# Designing an antibody Fv against a Microbacterium DUF4304 protein

The target is a DUF4304 domain-containing protein from Microbacterium: MPRVTAQSRYDELLTGFVAPALREHGWRGSRGRFTRRSEDISEKIEFQKSRASSAQTVLFRINRYRTCNATNEPIPQDDAPVEDRWLMISVADDFDPEPVVEQVLEGLRGLGALTSADEPGGAE

The starting Fv, numbered sequentially along each chain (H: for heavy, L: for light, no prefix for the target), is: VH: DVQLQESGPGLVKPSQSLSLTCSVTGYSITRVNFWNWIRQFPGNKLEWMGYIDSYGFTYYNPSLKNRVSITRDTSKNQFFLKLNSVTAEDTARYYCTRDLGDIDYWGQGTLVTVSA VL: DIVMTQSQKFMSTSVGDRVSITCKASQNINKYLAWYQQKPGQSPKLLIYSASSRYTGVPDRFTGSGSGTDFTLTINNMKSEDLADYFCQQDDNLPYTFGAGTKLELK

Co-folded model of the target and the binder:
């Protein structure tokens, strides 16, 4: 029987919570990469895993990229402070996955990803 | 705002153990990230020694795994390096660093000389 | 271990010059490369991450380019405060490994 790993918990987050929520709002994709296109903008969401991650610990962040459909040029955006951009999944006995799931979903809401396909972006 | 400061003896005799402390202010070591030890030899060569994460798991450079251990004391917001059986080849400036996907904060470094 | 090679150990330059520092990885590391600046008596400071992204506060005269195995740090309009050692570092795989550094000096 394979052991529970930080990677397997990360995969469960993506398949069990992230992908269903995003697909409900017009996103397409899997394995931490999702796209959505509106009239004016194409959007990508990427779940980026730190390369220092291990079987015991996954460090990851949510990236959003936007492209203007008319020009194919990237639309600039500011990142949150580095301390607030990264999340961790661990196999530690005292690790609680519920706050991480909620932080991810809240982060997606803040990016406007959990709104209808007709209303790109969240409040500014 | 975030500051890292290395401390420990500057002179260690061969065959003894090197012990260093990283004191972190402005950021909790239990927050999400990895905490590295990196050393810089005479001649500027840099070597990553290993990390401890926010839950206490460690990962060591395989070239050092038999000699190196990294621990922490979350109540003091400190993490530690121990390197056993040192030789003159372990003479270096030792840095502690924050690793949040990228290594963005470095301590000032502390010089450790291994000499008889 | 991934070997990072900076073939130029020293480079003589002048204020106003365009300077290119190269770094080669022993295997494909995609975009997982960082550049650091280290001035005498100081610790390294992050300049570039993910091959081409400037870290916060880094002047735009510093640009990173490349992917795979061949990477370049370019300094446009060299200034005297840019005199330092420059290191590349791969973060594609543990252990992290660094180039041996390139030292910029005034002519």
């Amino acid at each position: 029987m394979p052991r529970v790993t930080a990677q397997s918990r990360y995969d469960e987050l993506l398949t069990g919570f992230v992908a269903p929520a995003l697909r409900e709002h017009g996103w397409r994709g899997s394995r931490g990469r999702f796209t959505r296109r509106s009239e004016d903008i194409s959007e990508k969401i990427e779940f980026q895993k730190s390369r220092a991650s291990s079987a015991q610990t996954v460090l990851f962040r949510i990236n959003r990229y936007r492209t203007c459909n008319a020009t194919n040029e990237p639309i600039p955006q500011d990142d949150a402070p580095v301390e607030d951009r990264w999340l961790m999944i661990s196999v530690a006995d005292d690790f609680d996955p519920e706050p991480v799931v909620e932080q991810v979903l809240e982060g997606l809401r803040g990016l406007g990803a959990l709104t209808s396909a007709d209303e790109p972006g969240g409040a500014e | 705002d975030v500051q890292l400061q290395e401390s420990g003896p500057g002179l260690v005799k061969p065959s003894q153990s090197l012990s260093l402390t990283c004191s972190v202010t402005g950021y909790s070591i239990t927050r999400v990230n990895f905490w590295n030890w990196i050393r810089q030899f005479p001649g500027n060569k840099l070597e990553w020694m290993g990390y401890i994460d926010s839950y206490g798991f460690t990962y060591y450079n395989p070239s050092l795994k038999n000699r190196v251990s990294i621990t922490r004391d979350t109540s003091k917001n400190q993490f530690f390096l121990k390197l056993n059986s040192v030789t003159a080849e372990d003479t270096a400036r030792y840095y502690c660093t924050r690793d949040l996907g990228d290594i963005d904060y470095w301590g000032q470094g502390t010089l450790v000389t291994v000499s008889a | 271990d991934i070997v990072m090679t900076q073939s130029q150990k020293f480079m003589s330059t002048s204020v106003g010059d365009r300077v290119s520092i190269t770094c080669k990885a022993s295997q494909n590391i995609n975009k997982y490369l960082a550049w650091y600046q280290q001035k005498p008596g100081q610790s390294p400071k992050l300049l570039i991450y993910s091959a081409s992204s400037r870290y916060t506060g880094v002047p735009d005269r510093f640009t990173g380019s490349g992917s795979g195995t061949d990477f370049t740090l370019t300094i446009n309009n060299m200034k005297s405060e840019d005199l330092a050692d420059y290191f590349c570092q791969q973060d594609d795989n543990l252990p992290y490994t660094f180039g041996a550094g390139t030292k910029l000096e005034l002519k």

Every structure and effect described here is predicted, and none comes from a measurement.

1. What do H:R31G and H:Y51F do to the starting design, our first incumbent? H:Arg31 forms a salt bridge with Asp84 and hydrogen-bonds to the Glu83 backbone, while H:Tyr51 hydrogen-bonds to the Ala52 backbone. Prediction: The candidate is predicted to bind far worse, with no reliable pose. Neither new side chain can make those bonds, a likely cost.

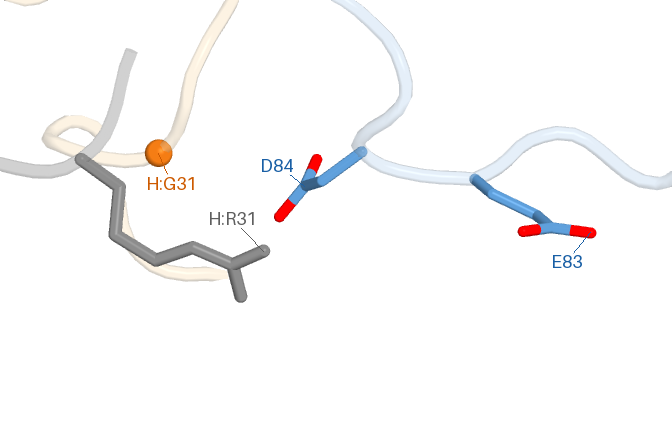
H:R31G near Glu83 and Asp84, with the old side chain gray, the new one orange and target residues blue. Only one of the repeated predictions is pictured each time, with dashes for its possible hydrogen bonds; some don't hold up in repeat predictions, and the text doesn't count them.

2. How do the smaller side chains of H:V32A and H:F34L fare in CDR-H1? H:Val32 rests against Leu59, Trp86, Leu87 and Met88, and H:Phe34 against Ala52, Thr57 and Leu59. Prediction: The calculation strongly disfavors the pair and leaves the Fv's placement uncertain. Shrinking both may leave this largely hydrophobic patch poorly covered.

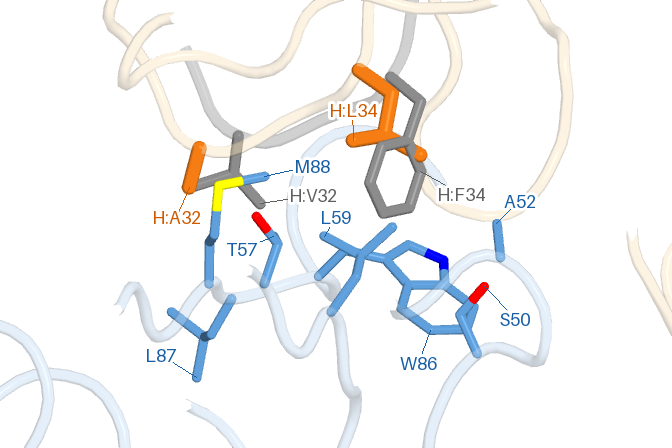
H:V32A and H:F34L with Ala52, Thr57, Leu59, Trp86 and Met88.

3. What about H:F57L with L:D91V? In CDR-H2, H:Phe57 lies against Gln56, Val91 and Ala92, while L:Asp91 in CDR-L3 only grazes Arg51. Prediction: Predicted binding is sharply reduced, and no dependable complex emerges. Leucine may be a poor substitute for the flat ring, though the light-chain mutation could also contribute.

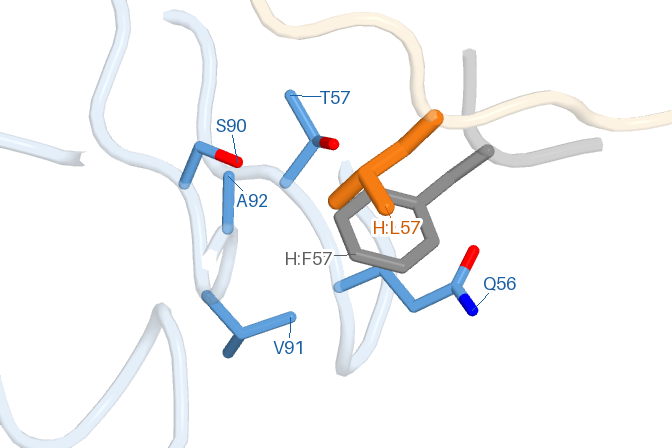
H:F57L beside Gln56, Val91 and Ala92.

4. What if H:V32A accompanies H:F57N? The valine meets Leu59 and Trp86 through Met88, and the phenylalanine covers Gln56, Val91 and Ala92. Prediction: This combination is predicted to be highly deleterious. Its contacts cannot be assigned with confidence, but losing nonpolar surface in two loops is a plausible cause.

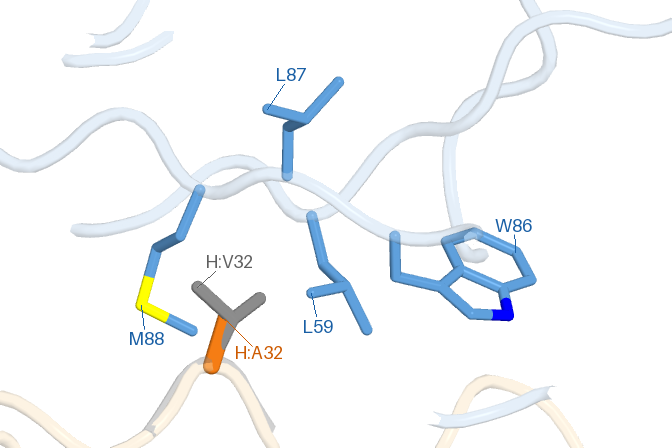
H:V32A overlaid on the incumbent's pose, with Leu59, Trp86, Leu87 and Met88.

5. How does CDR-H2 respond to H:Y55V and H:F57N? H:Tyr55 contacts Met88, Ser90, Ala92, Asp94 and Phe95, sharing Ala92 with H:Phe57. Prediction: The candidate is heavily disfavored by the calculation and has no well-defined binding mode. Two small side chains probably cannot span the surface that two rings cover.

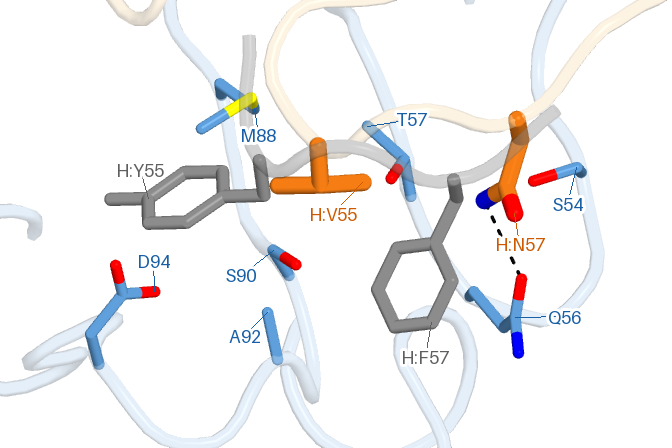
H:Y55V and H:F57N with Gln56, Met88, Ser90, Ala92 and Asp94.

6. What comes of adding a little bulk through H:S54N and H:G101A? H:Ser54 brushes Met88, and H:Gly101 in CDR-H3 lightly touches Ser50, Leu59 and Trp86. Prediction: Predicted binding is greatly reduced, so the starting design remains the incumbent. With no trustworthy structure to inspect, crowding or an altered loop shape is only a guess.

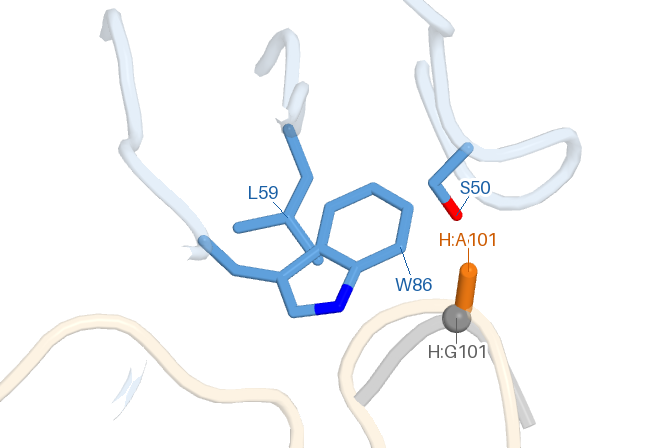
H:G101A near Ser50, Leu59 and Trp86.

7. Where do H:N33G and L:D91H lead? H:Asn33 makes marginal contact with Leu59 and Met88, as L:Asp91 does with Arg51. Prediction: This candidate is predicted to bind far better and becomes the incumbent, carrying both mutations forward. H:Gly33 just reaches Met88, and L:His91 still only grazes Arg51. Elsewhere, H:Val32 loses its packing against Leu59, and H:Tyr55 against Asp94. These contacts do not explain the gain. Glycine may relax CDR-H1, or removing the aspartate's charge may suit its surroundings.

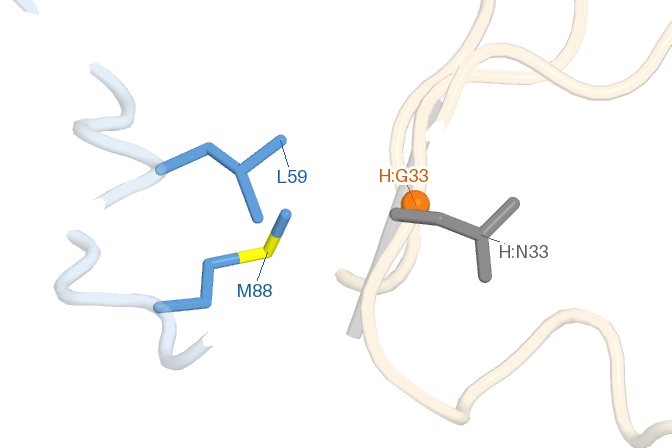
H:N33G beside Leu59 and Met88.

8. What happens when the new incumbent takes H:Y55V and L:Y96K? H:Tyr55 now sits against Met88, Ser90, Ala92 and Phe95, while L:Tyr96 in CDR-L3 skims Ala52. Prediction: The pair is predicted to be strongly deleterious. H:Val55 keeps the other partners but misses Phe95, and L:Lys96 makes no lasting target contact. H:Val32 regains Leu59, while H:Arg31 stops packing against Glu83. The lost aromatic contact, or a lysine charge without a target partner, may be responsible.

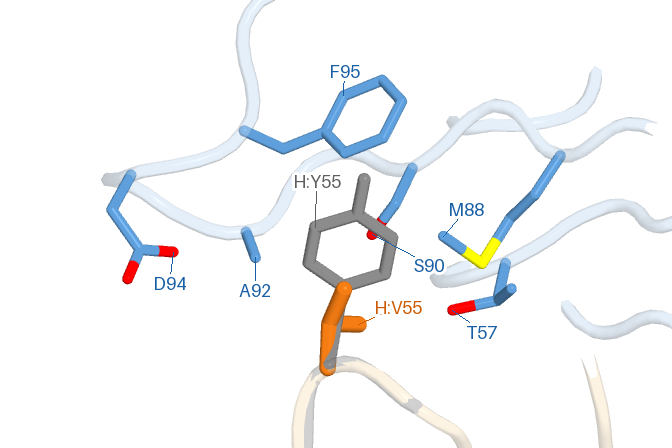
H:Y55V with Met88, Ser90, Ala92 and Phe95.

9. How do neighboring rings from H:S54Y and H:Y55F fare? H:Ser54 sits at the edge of Met88, which H:Tyr55 contacts along with Ser90, Ala92 and Phe95. Prediction: The calculation disfavors them by a wide margin and gives no convincing pose. The added tyrosine may not fit, or the hydroxyl removed next door may matter.

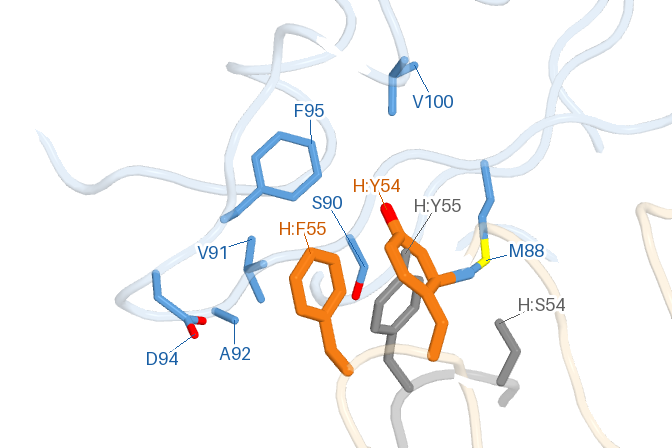
H:S54Y and H:Y55F near Met88, Ser90, Ala92 and Phe95.

10. What is the effect of H:Y51H with H:D53W? H:Tyr51 hydrogen-bonds to the Ala52 backbone, and H:Asp53 both touches and hydrogen-bonds to Thr57. Prediction: The Fv is predicted to bind much worse, in an uncertain orientation. Histidine may fall short of the backbone, and tryptophan is probably too large for the aspartate's polar site.

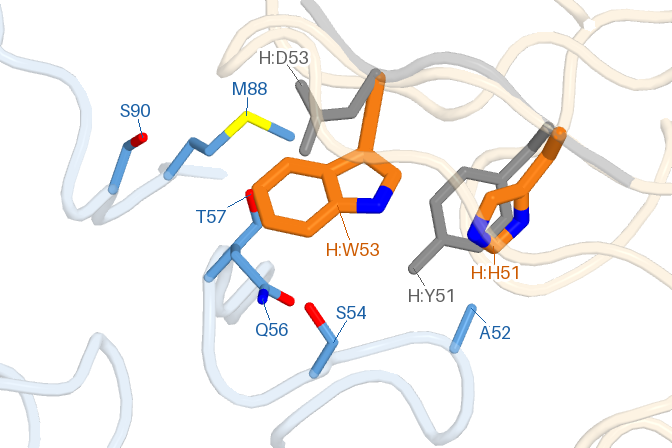
H:Y51H and H:D53W overlaid on the incumbent's pose, with Ala52 and Thr57.

11. What follows from replacing two acids through H:D53T and L:D92W? H:Asp53 bonds to Thr57, while L:Asp92 holds Arg51 with a salt bridge and a backbone hydrogen bond. Prediction: Predicted binding is severely reduced, and the interface is left unresolved. Tryptophan cannot balance the arginine's charge, and threonine may be a poorer partner for Thr57.

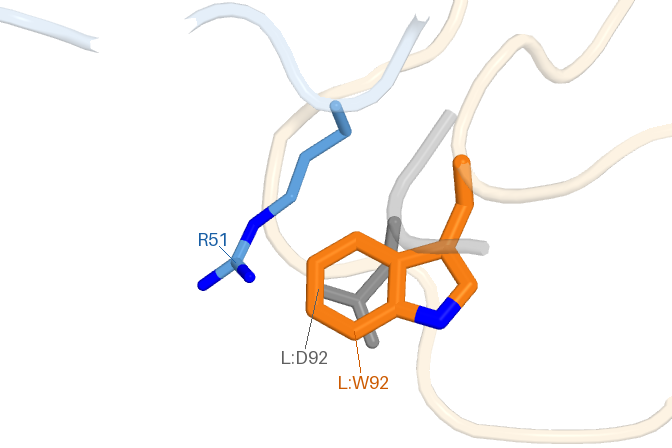
L:D92W next to Arg51.

12. How about H:G33E and H:D104Y? Both original residues have only faint contacts, H:Gly33 with Met88 and H:Asp104, in CDR-H3, with Val82. Prediction: Together they are predicted to be very deleterious, with no credible complex. Glutamate could crowd the loop or repel nearby Glu83, and tyrosine could disturb CDR-H3.

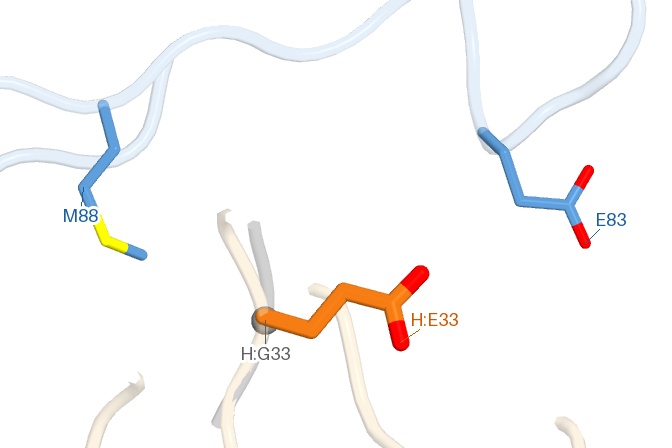
H:G33E overlaid on the incumbent's pose, with Glu83 and Met88.

13. What do H:G33H and L:Y96N bring? H:Gly33 lightly meets Met88, and L:Tyr96 lightly meets Ala52. Prediction: This candidate is predicted to bind far worse and cannot be placed reliably. The heavy-chain site may need glycine's small size or flexibility, or the light-chain site may need its ring.

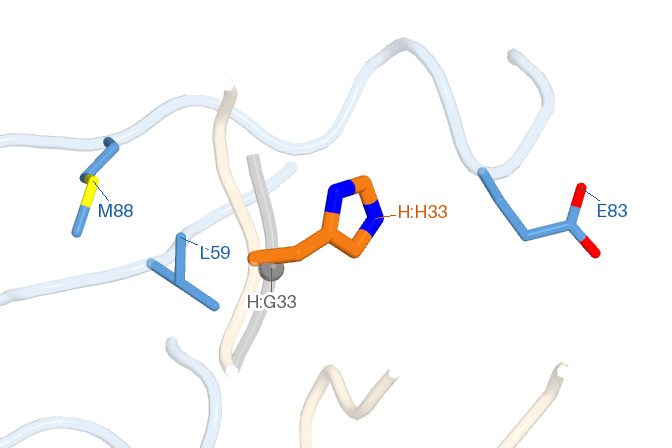
H:G33H near Leu59, Glu83 and Met88.

14. What results from trading rings for branched side chains with H:F34I and L:Y96L? H:Phe34 presses against Ala52, Thr57 and Leu59, and L:Tyr96 skims Ala52. Prediction: Predicted binding is reduced, and the incumbent stays. H:Ile34 only brushes Ala52 and Leu59, L:Leu96 has no persistent target contact, and H:Tyr55 loses its packing against Met88. Hydrophobicity alone seems insufficient without the reach of the rings.

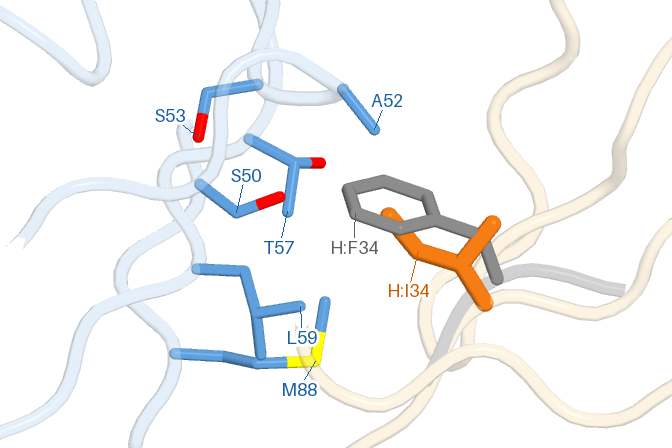
H:F34I with Ala52, Thr57, Leu59 and Met88.

15. How does H:V32A combine with L:Y96F? In the incumbent, H:Val32 lies against Trp86, Leu87 and Met88, and L:Tyr96 just reaches Ala52. Prediction: The candidate is favored by the calculation, and both mutations are kept. L:Phe96 now packs against Ala52. H:Ala32 only grazes Leu59, Trp86 and Met88, and H:Arg31 loses both its Asp84 salt bridge and its packing against Glu83. Dropping the hydroxyl may let the ring settle against Ala52 and offset those losses, but neither mutation is tested alone.

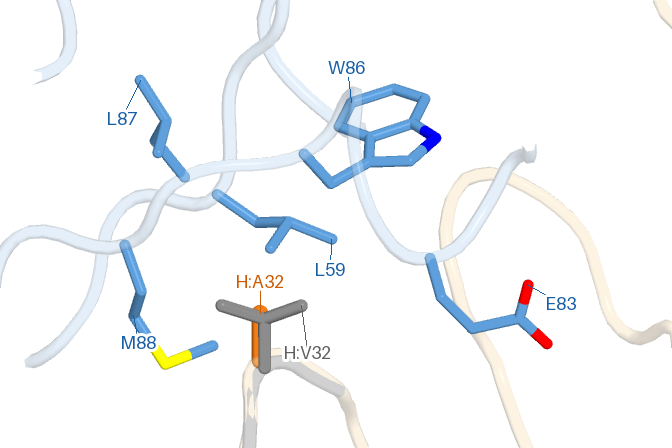
H:V32A with Leu59, Glu83, Trp86, Leu87 and Met88.

Candidate 15 is the best overall and is predicted to bind far better than the start. It carries H:V32A, H:N33G, L:D91H and L:Y96F: VH: DVQLQESGPGLVKPSQSLSLTCSVTGYSITRAGFWNWIRQFPGNKLEWMGYIDSYGFTYYNPSLKNRVSITRDTSKNQFFLKLNSVTAEDTARYYCTRDLGDIDYWGQGTLVTVSA VL: DIVMTQSQKFMSTSVGDRVSITCKASQNINKYLAWYQQKPGQSPKLLIYSASSRYTGVPDRFTGSGSGTDFTLTINNMKSEDLADYFCQQHDNLPFTFGAGTKLELK

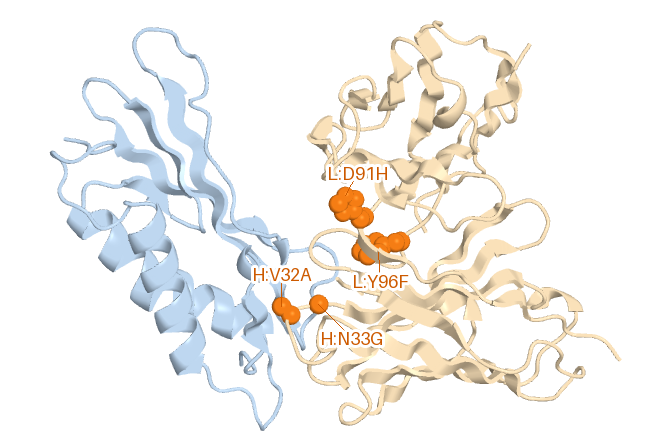
The final complex, with the target pale blue, the binder pale orange and side chains that differ from the start as orange spheres.

What does this target want from a binder? The predictions favor aromatic coverage: H:Phe34 on Ala52, Thr57, Leu59 and Met88, H:Tyr55 on Met88, Ser90, Ala92 and Phe95, and H:Phe57 on Gln56, Val91 and Ala92. Nonpolar L:Leu94 and L:Phe96 also meet Ala52, while H:Leu100 covers Leu59, Val82, Glu83 and Trp86.

The favored design also matches charges. H:Arg98 pairs with Glu83 and L:Asp92 with Arg51, with H:Tyr27 and L:Tyr32 resting against those respective target residues. H:Asp53 hydrogen-bonds to Thr57, and H:Tyr51 and H:Arg31 to the backbones of Ala52 and Glu83.

The calculations favor keeping H:Gly33 with L:His91, despite their faint contacts. They argue against stripping the contact rings, removing the polar anchors, or enlarging H:Gly33, H:Ser54 and H:Gly101. Because every candidate changes two residues, and several contact positions are never varied, each single-position preference remains an inference.